Mutating a nanobody against an Actinomadura carrier protein

The starting design is a nanobody that sits against a mostly helical face of its target, a carrier domain-containing protein from Actinomadura. None of these binders has been made or assayed, so all structures and binding effects are predictions.

Starting design: QVQLVESGGGLVQAGGSLRLSCAASGSVGVIVEMGWYRQAPGKERELVAAIDFFSWTKYADSVKGRFTISRDNAKNTVYLQMNSLKPEDTAVYYCNFDLLYLRGGRREFYDYWGKGTPVTVSS

Target: MKLFRGRDTRGRVLSLLAKSQPGLSASGLRGDQRLQEDLGLDSLSVVAVAVRLHEELGVDLAALAERAPSVVTVDDLVKTVESLTDGAE

Modelled complex:
């Protein structure tokens, strides 16, 4: 598993979210939007996002699942991903 | 291969409570969703409650406010707390796990069901 660059985590998370739903763009996402109620993610799409976070950013899926009850908004997800990955240099 | 084991059913008086448990044995991979369904004799199986990877929940209208679904990730277990039980809740309750396995770059989805646990609510 490769370390990712910490300064680009938000952008990469927003890009993955935008890919998860038709009609979303990374530039249109705001941190206060709720993943389920505002963005319309369902159970399958949220798992697809989780798998991509694992594959692209090295996020441990078990650890993400443990943190999931605290993940409601876009910013919650970004901060969770940041906490589960190490920043480089 | 996964096996699901339900427990906690039984006979209870109306107004009472029961807690159902369902534990998955074996390698579960990634849990997409876990849930409880019920089937009364001569009726179709219906969703009671479900909880997903992000612990988002959904409930049948008939149980909202009375039933609570929850999970324990370390034990691969889903629970259904059933309060204020009514005779209409009498059914066989089945747990269901919807699972994802990551195998050599492939995503493989599997759907597993428990054998069912009877719940009888007497008036």
């Amino acid at each position: 598993m490769k370390l990712f660059r910490g300064r680009d985590t938000r952008g990469r998370v927003l890009s993955l979210l935008a890919k998860s739903q038709p009609g979303l763009s990374a530039s249109g996402l705001r941190g206060d939007q709720r993943l389920q109620e505002d963005l319309g993610l369902d159970s399958l799409s949220v798992v697809a996002v989780a798998v991509r976070l694992h594959e692209e950013l090295g996020v441990d899926l078990a650890a993400l699942a443990e943190r999931a009850p605290s993940v409601v908004t876009v910013d919650d997800l970004v901060k969770t991903v940041e906490s589960l990955t190490d920043g480089a240099e | 291969q996964v096996q699901l084991v339900e427990s906690g059913g039984g006979l209870v008086q109306a107004g009472g409570s029961l807690r159902l448990s369902c534990a998955a044995s074996g390698s579960v991979g990634v849990i997409v969703e876990m849930g409880w369904y019920r089937q009364a004799p001569g009726k179709e199986r219906e969703l009671v409650a479900a909880i997903d990877f992000f612990s988002w929940t959904k409930y049948a209208d008939s149980v909202k406010g009375r039933f609570t679904i929850s999970r324990d990730n370390a034990k691969n277990t889903v629970y259904l707390q059933m309060n204020s039980l009514k005779p209409e809740d009498t059914a066989v309750y089945y747990c269901n796990f919807d699972l994802l396995y990551l195998r050599g770059g492939r995503r493989e989805f599997y759907d597993y069901w428990g054998k069912g646990t009877p719940v009888t609510v007497s008036s």

Numbering runs sequentially along each chain, following no antibody scheme. The binder's CDR2 loop lays Phe53, Phe54 and Trp56 on a largely hydrophobic patch around target Val46, while binder Glu33 and Asp52 hydrogen-bond to target Ser43. CDR3 reaches target Leu44, Val51 and Glu55. Each variant is made from and compared with the reference, the best design so far.

1. Q: What does L100W do in CDR3, where Leu100 grazes target Val47 and Val51? A: Predicted affinity falls. Tryptophan rests against target Val47, Ala48 and Val51, so the added contact does not explain the loss.

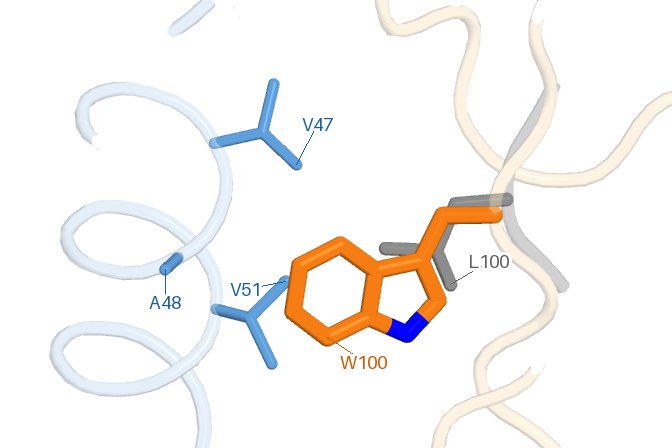
L100W beside target Val47, Ala48 and Val51, with the old side chain gray, the new one orange and target residues blue. These views use one predicted model apiece and draw its polar contacts as dashes; the discussion ignores those that don't recur across predictions.

2. Q: Binder Phe54 nestles among target Leu35, Val46, Leu64, Ala68 and Val71. What follows from F54L? A: Predicted binding is reduced. Leucine keeps only Val46 and Ala68, and in this setting the lost packing probably goes uncompensated.

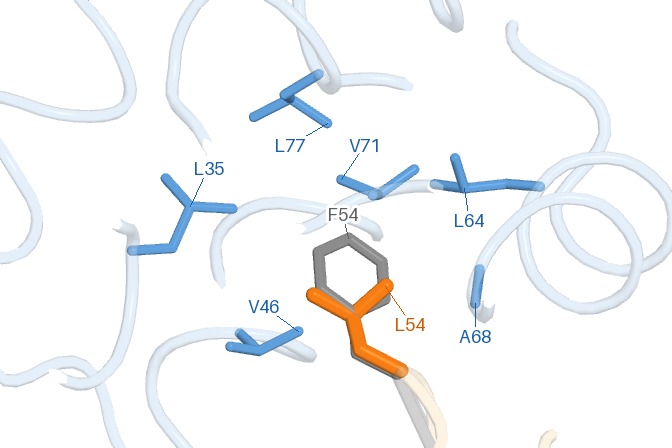
F54L with target Leu35, Val46, Leu64, Ala68 and Val71.

3. Q: How does F53V fare, replacing a ring that lies on target Val47, Ala50, Leu64 and Ala65? A: It is predicted to destabilize the complex severely. No reliable binding arrangement emerges, perhaps because valine is too short to span this patch.

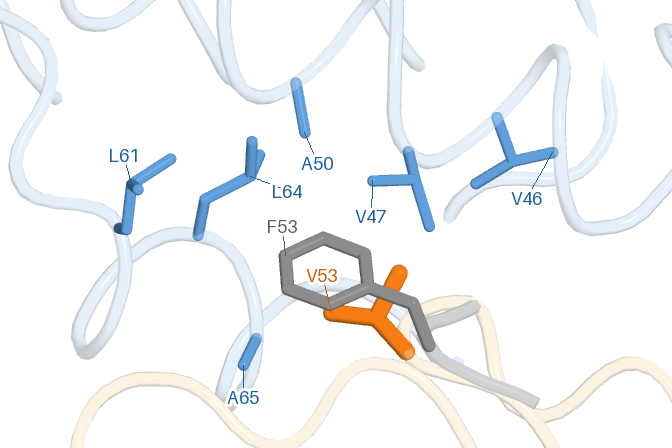
F53V with target Val47, Ala50, Leu64 and Ala65.

4. Q: What if F53Y, on that same patch, accompanies W56N, where Trp56 covers target Leu35, Gln36, Leu41 and Val46? A: Predicted affinity falls sharply, and the binder's placement becomes uncertain. Trading a broad ring for a small polar amide may strip away hydrophobic cover, though this pair does not separate the mutations.

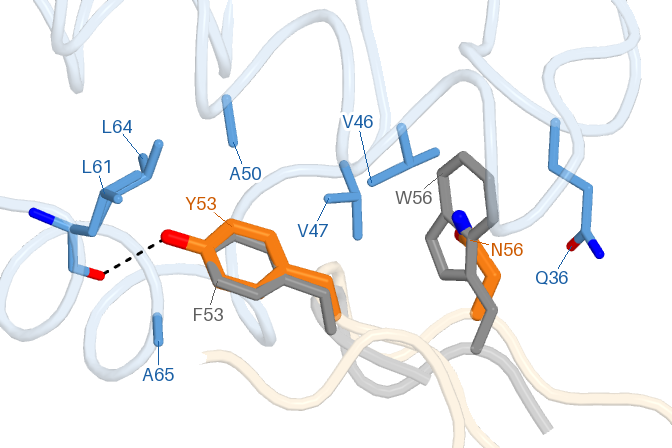
F53Y and W56N with target Gln36, Val46, Val47 and Leu64.

5. Q: And F53Y with F54I, changing the neighbouring rings that share target Leu64? A: Predicted affinity decreases. Tyr53 keeps the old contacts and hydrogen-bonds to the backbone of target Leu61, while binder Trp56 gains target Asp42. Ile54 reaches only target Val46 and Ala68, a loss that may outweigh those gains.

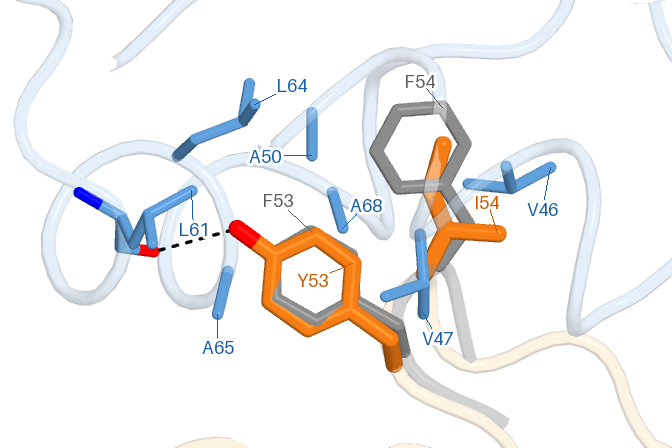
F53Y and F54I with target Val46, Leu61, Leu64 and Ala68.

6. Q: Binder Asp52 touches and hydrogen-bonds to target Ser43. What comes of D52N? A: Predicted binding is improved, and this variant becomes the reference. Asn52 makes the same contacts, so one possible reason is that a neutral amide costs less to withdraw from water than a charged carboxylate.

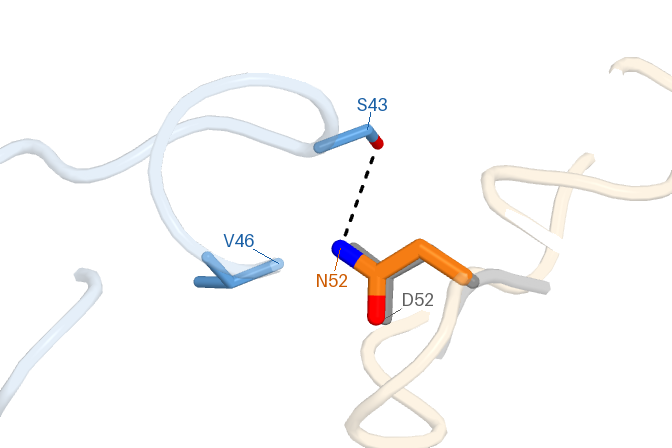
D52N with target Ser43 and Val46.

7. Q: What happens when F53M and F54A replace the rings on the hydrophobic patch around target Leu64? A: The pair is predicted to diminish binding. Met53 meets target Val46, Ala50 and Ala65, but Ala54 only skims the surface. Binder Trp56 gains target Asp42 and binder Leu102 gains target Leu61, apparently too little to replace the rings' packing.

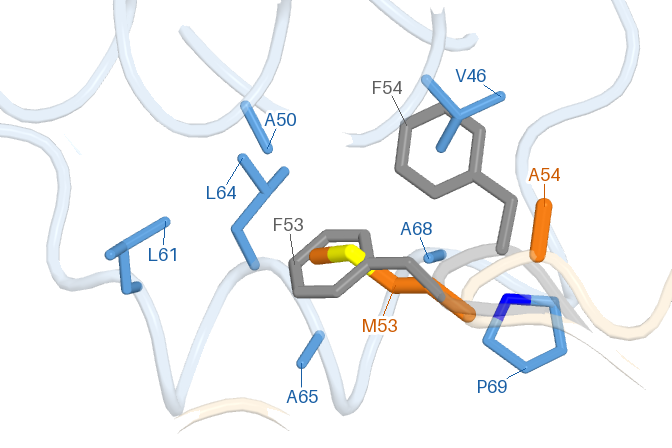
F53M and F54A with target Val46, Ala50, Ala65 and Ala68.

8. Q: What about F54W, enlarging the ring that sits among target Leu35, Leu64 and Val71? A: Predicted affinity falls. Tryptophan retains the old contacts, adds target Leu77 and hydrogen-bonds to the backbone of target Val71. These contacts leave the result unexplained, although crowding is possible.

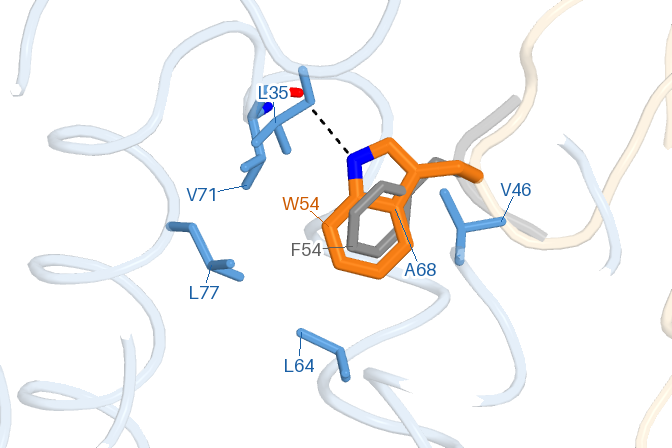
F54W with target Leu35, Leu64, Val71 and Leu77.

9. Q: Binder Ser55 brushes target Ala68 and Pro69, while binder Arg107 leans on target Val51 and forms a salt bridge with target Glu55. How do S55T and R107I fare together? A: Predicted binding is greatly reduced, with no dependable model of the complex. Isoleucine cannot form the salt bridge, which may be part of the cause.

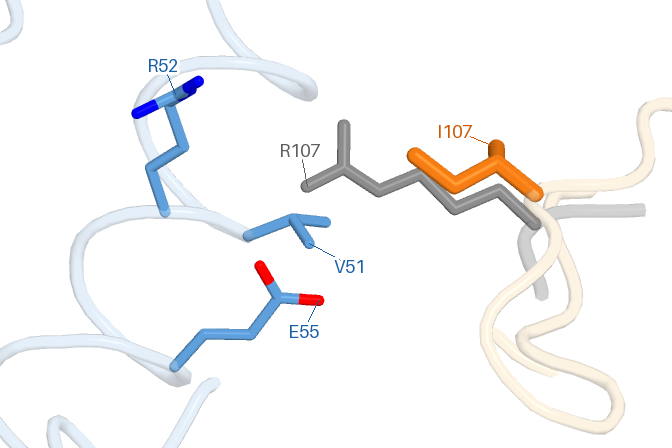
R107I laid onto the earlier design's pose, with target Val51, Arg52 and Glu55.

10. Q: In CDR1, Val32 contacts target Ser43 and Val47. What does V32W bring? A: It is predicted to destabilize the complex. Tryptophan adds target Leu44, but binder Phe53 shifts from target Val47 to Val46, suggesting that the bulk disturbs neighbouring packing.

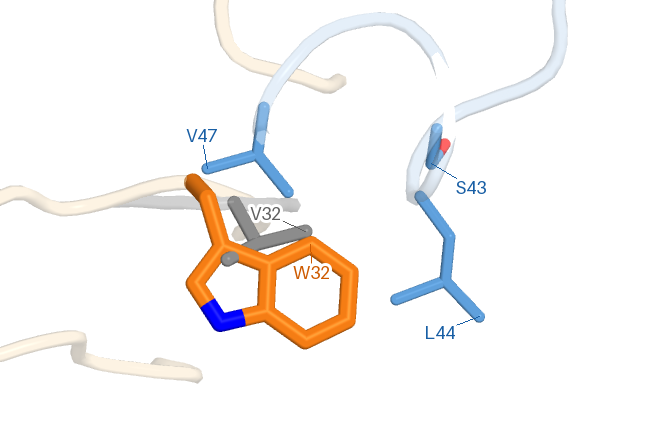
V32W with target Ser43, Leu44 and Val47.

11. Q: Suppose S55T, near target Pro69, is paired with R107S, at the residue contacting target Val51 and Glu55? A: Predicted affinity decreases. Thr55 settles against Pro69, while Ser107 makes no lasting contact. The missing salt bridge is again a plausible cause, but the threonine's share is unknown.

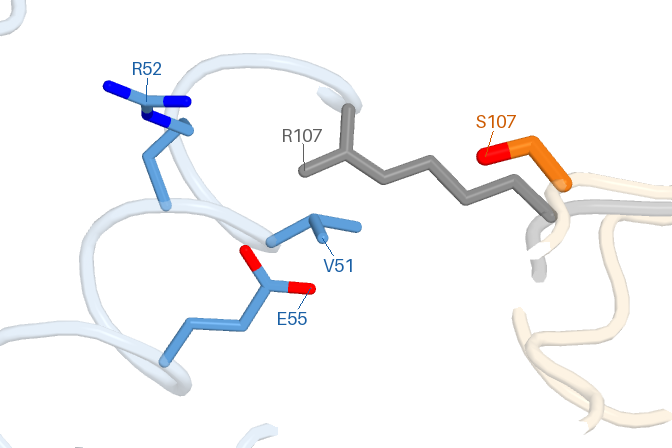
R107S with target Val51, Arg52 and Glu55.

12. Q: What is the effect of W56F, on the ring covering target Leu35, Gln36, Leu41 and Val46? A: Predicted binding is essentially unchanged, and the reference keeps Trp56. Phenylalanine gives up only Leu41. Elsewhere, binder Phe54 loses target Val71, and binder Asn73 gains a hydrogen bond to the backbone of target Ala65. A smaller aromatic ring seems able to do most of the job.

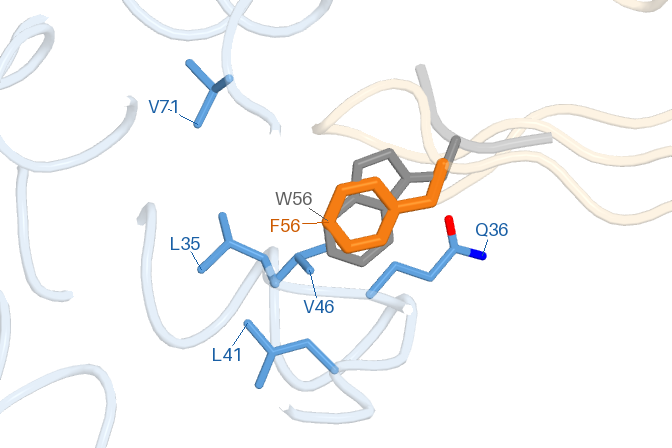
W56F with target Leu35, Gln36, Leu41 and Val46.

13. Q: Binder Phe54 reaches target Leu35, Leu64 and Val71, and binder Leu102 rests on target Val51. What do F54L and L102F do together? A: They are predicted to diminish binding strongly. Leu54 holds only target Val46 and Ala68, and Phe102 leaves Val51 for target His54 and Leu61. Disturbing both sites may compound the cost.

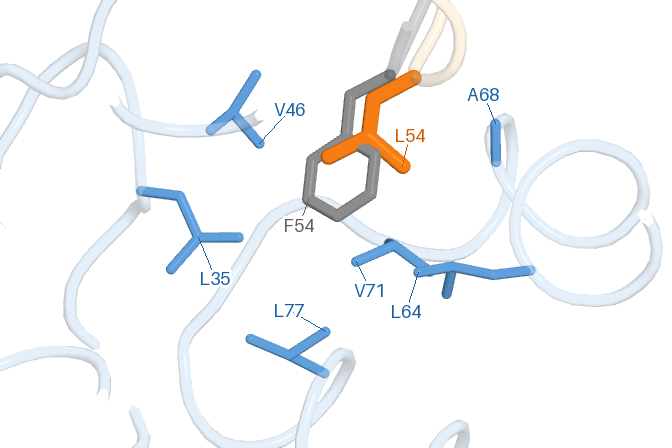
F54L with target Leu35, Val46, Leu64, Ala68 and Val71.

14. Q: How does L102Y alone play out at that contact with target Val51? A: Predicted binding is reduced. Tyrosine keeps Val51, adds target His54 and Glu55, and hydrogen-bonds to the latter. The contacts offer no clear reason for the decline.

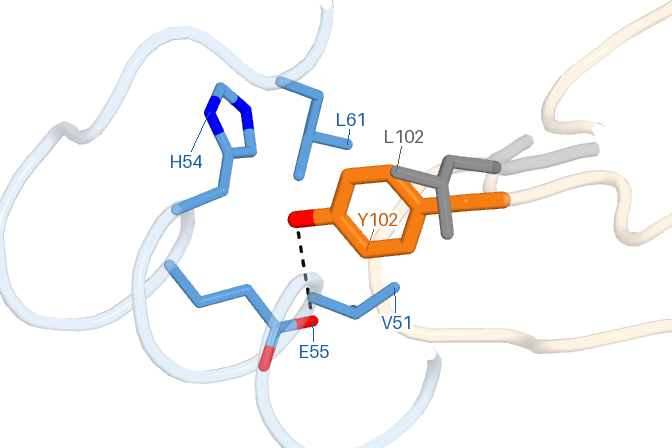
L102Y with target Val51, His54 and Glu55.

15. Q: What does F53Y do by itself, where Phe53 lies on target Val47, Ala50, Leu64 and Ala65? A: Predicted affinity rises, and Tyr53 joins Asn52 in the reference. The ring keeps its contacts, adds target Val46 and hydrogen-bonds to the backbone of target Leu61. The hydroxyl probably supplies a polar anchor without sacrificing hydrophobic packing.

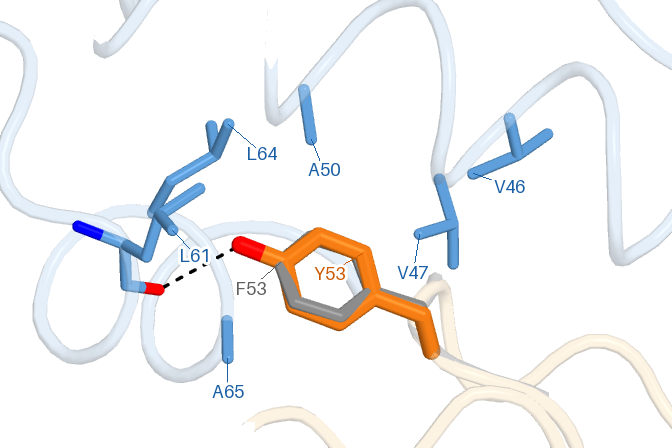
F53Y with target Val46, Val47, Ala50, Leu61 and Leu64.

16. Q: Binder Met34 has no persistent target contact, while Phe54 touches target Leu35, Val46, Leu64, Ala68 and Val71. What results from M34A with F54L? A: The pair is predicted to stabilize the complex, and both mutations enter the reference. Ala34 stays off the target, Leu54 keeps just Val46 and Ala68, and binder Tyr53 now also presses against target Leu61. Since F54L alone lost ground earlier, Ala34 or Tyr53 may let the loop settle differently, but neither new mutation can be credited separately.

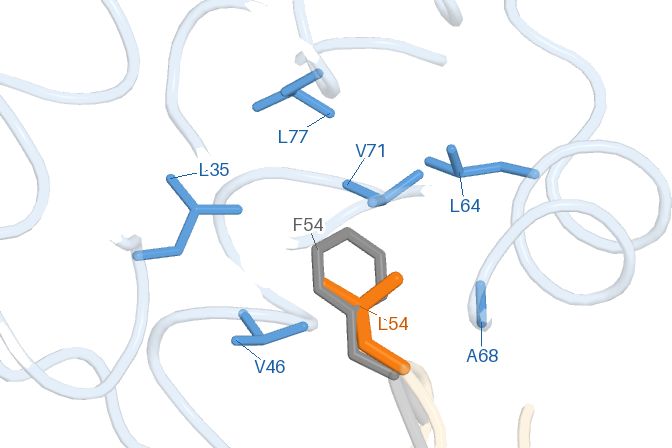
F54L with target Leu35, Val46, Leu64, Ala68 and Val71.

17. Q: What about V30T in CDR1, where Val30 lightly brushes target Leu61? A: Predicted affinity stays about level, and the reference retains valine. Threonine makes the same glancing contact, so polarity probably matters little at this edge.

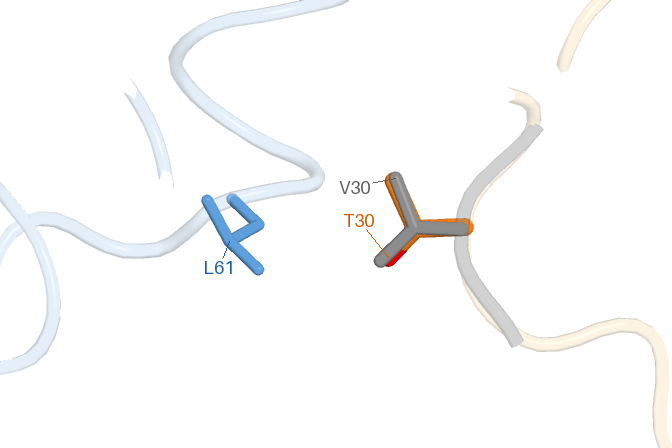
V30T with target Leu61.

18. Q: Binder Asn52 hydrogen-bonds to target Ser43, and binder Leu100 grazes target Val47 and Val51. What follows from N52P with L100N? A: Predicted affinity decreases steeply, and the binder cannot be placed with confidence. Proline lacks the hydrogen-bonding amide and may distort CDR2, although Asn100 could also contribute.

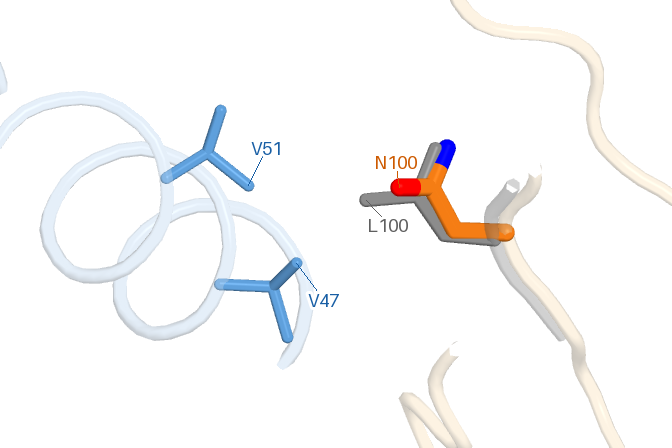
L100N laid onto the earlier design's pose, with target Val47 and Val51.

19. Q: Binder Tyr53 spans the patch around target Ala50 and hydrogen-bonds to the backbone of target Leu61. What does Y53F do? A: It is predicted to diminish binding. Phenylalanine touches all the same residues but loses the hydrogen bond, which points to the hydroxyl as tyrosine's advantage.

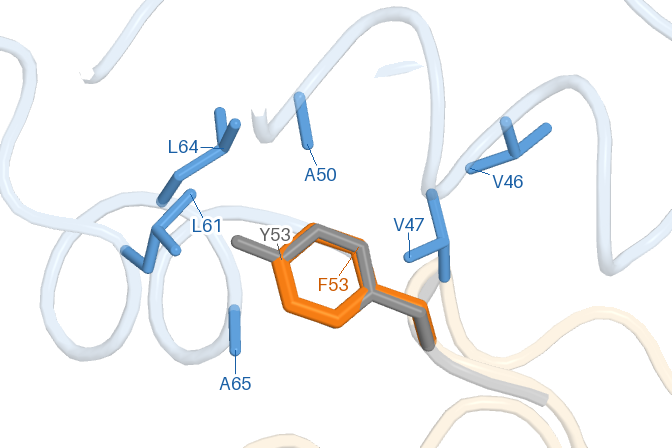
Y53F with target Val46, Val47, Ala50, Leu61 and Leu64.

The best design overall is variant 16, carrying M34A, D52N, F53Y and F54L. Its predicted binding is greatly improved over the start, and its interface is modelled with confidence.

Final design: QVQLVESGGGLVQAGGSLRLSCAASGSVGVIVEAGWYRQAPGKERELVAAINYLSWTKYADSVKGRFTISRDNAKNTVYLQMNSLKPEDTAVYYCNFDLLYLRGGRREFYDYWGKGTPVTVSS

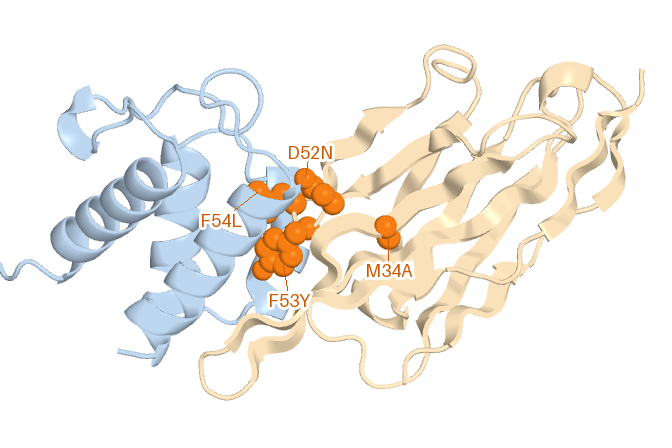
The whole final complex, with the target pale blue, the binder pale orange and side chains that differ from the start as orange spheres.

Against this target, the predictions favor hydrophobic cover from CDR2, secured by well-placed hydrogen bonds. On the binder, that means tyrosine at 53 to reach the backbone of target Leu61, neutral asparagine at 52 beside target Ser43, and tryptophan or phenylalanine at 56. Position 54 depends on its surroundings: phenylalanine is preferred in the earlier designs, and leucine is favored in the company of Ala34 and Tyr53. In CDR3, the predictions support keeping Leu102 on target Val51 and probably Arg107 opposite target Glu55.

They disfavor valine at binder position 53, tryptophan at 32, 54 or 100, and aromatic rings at 102. Proline at 52 and asparagine at 56 are also suspect, though each appears only in a pair. Larger side chains often touch more of this target while lowering predicted affinity, so added contact alone is a poor guide.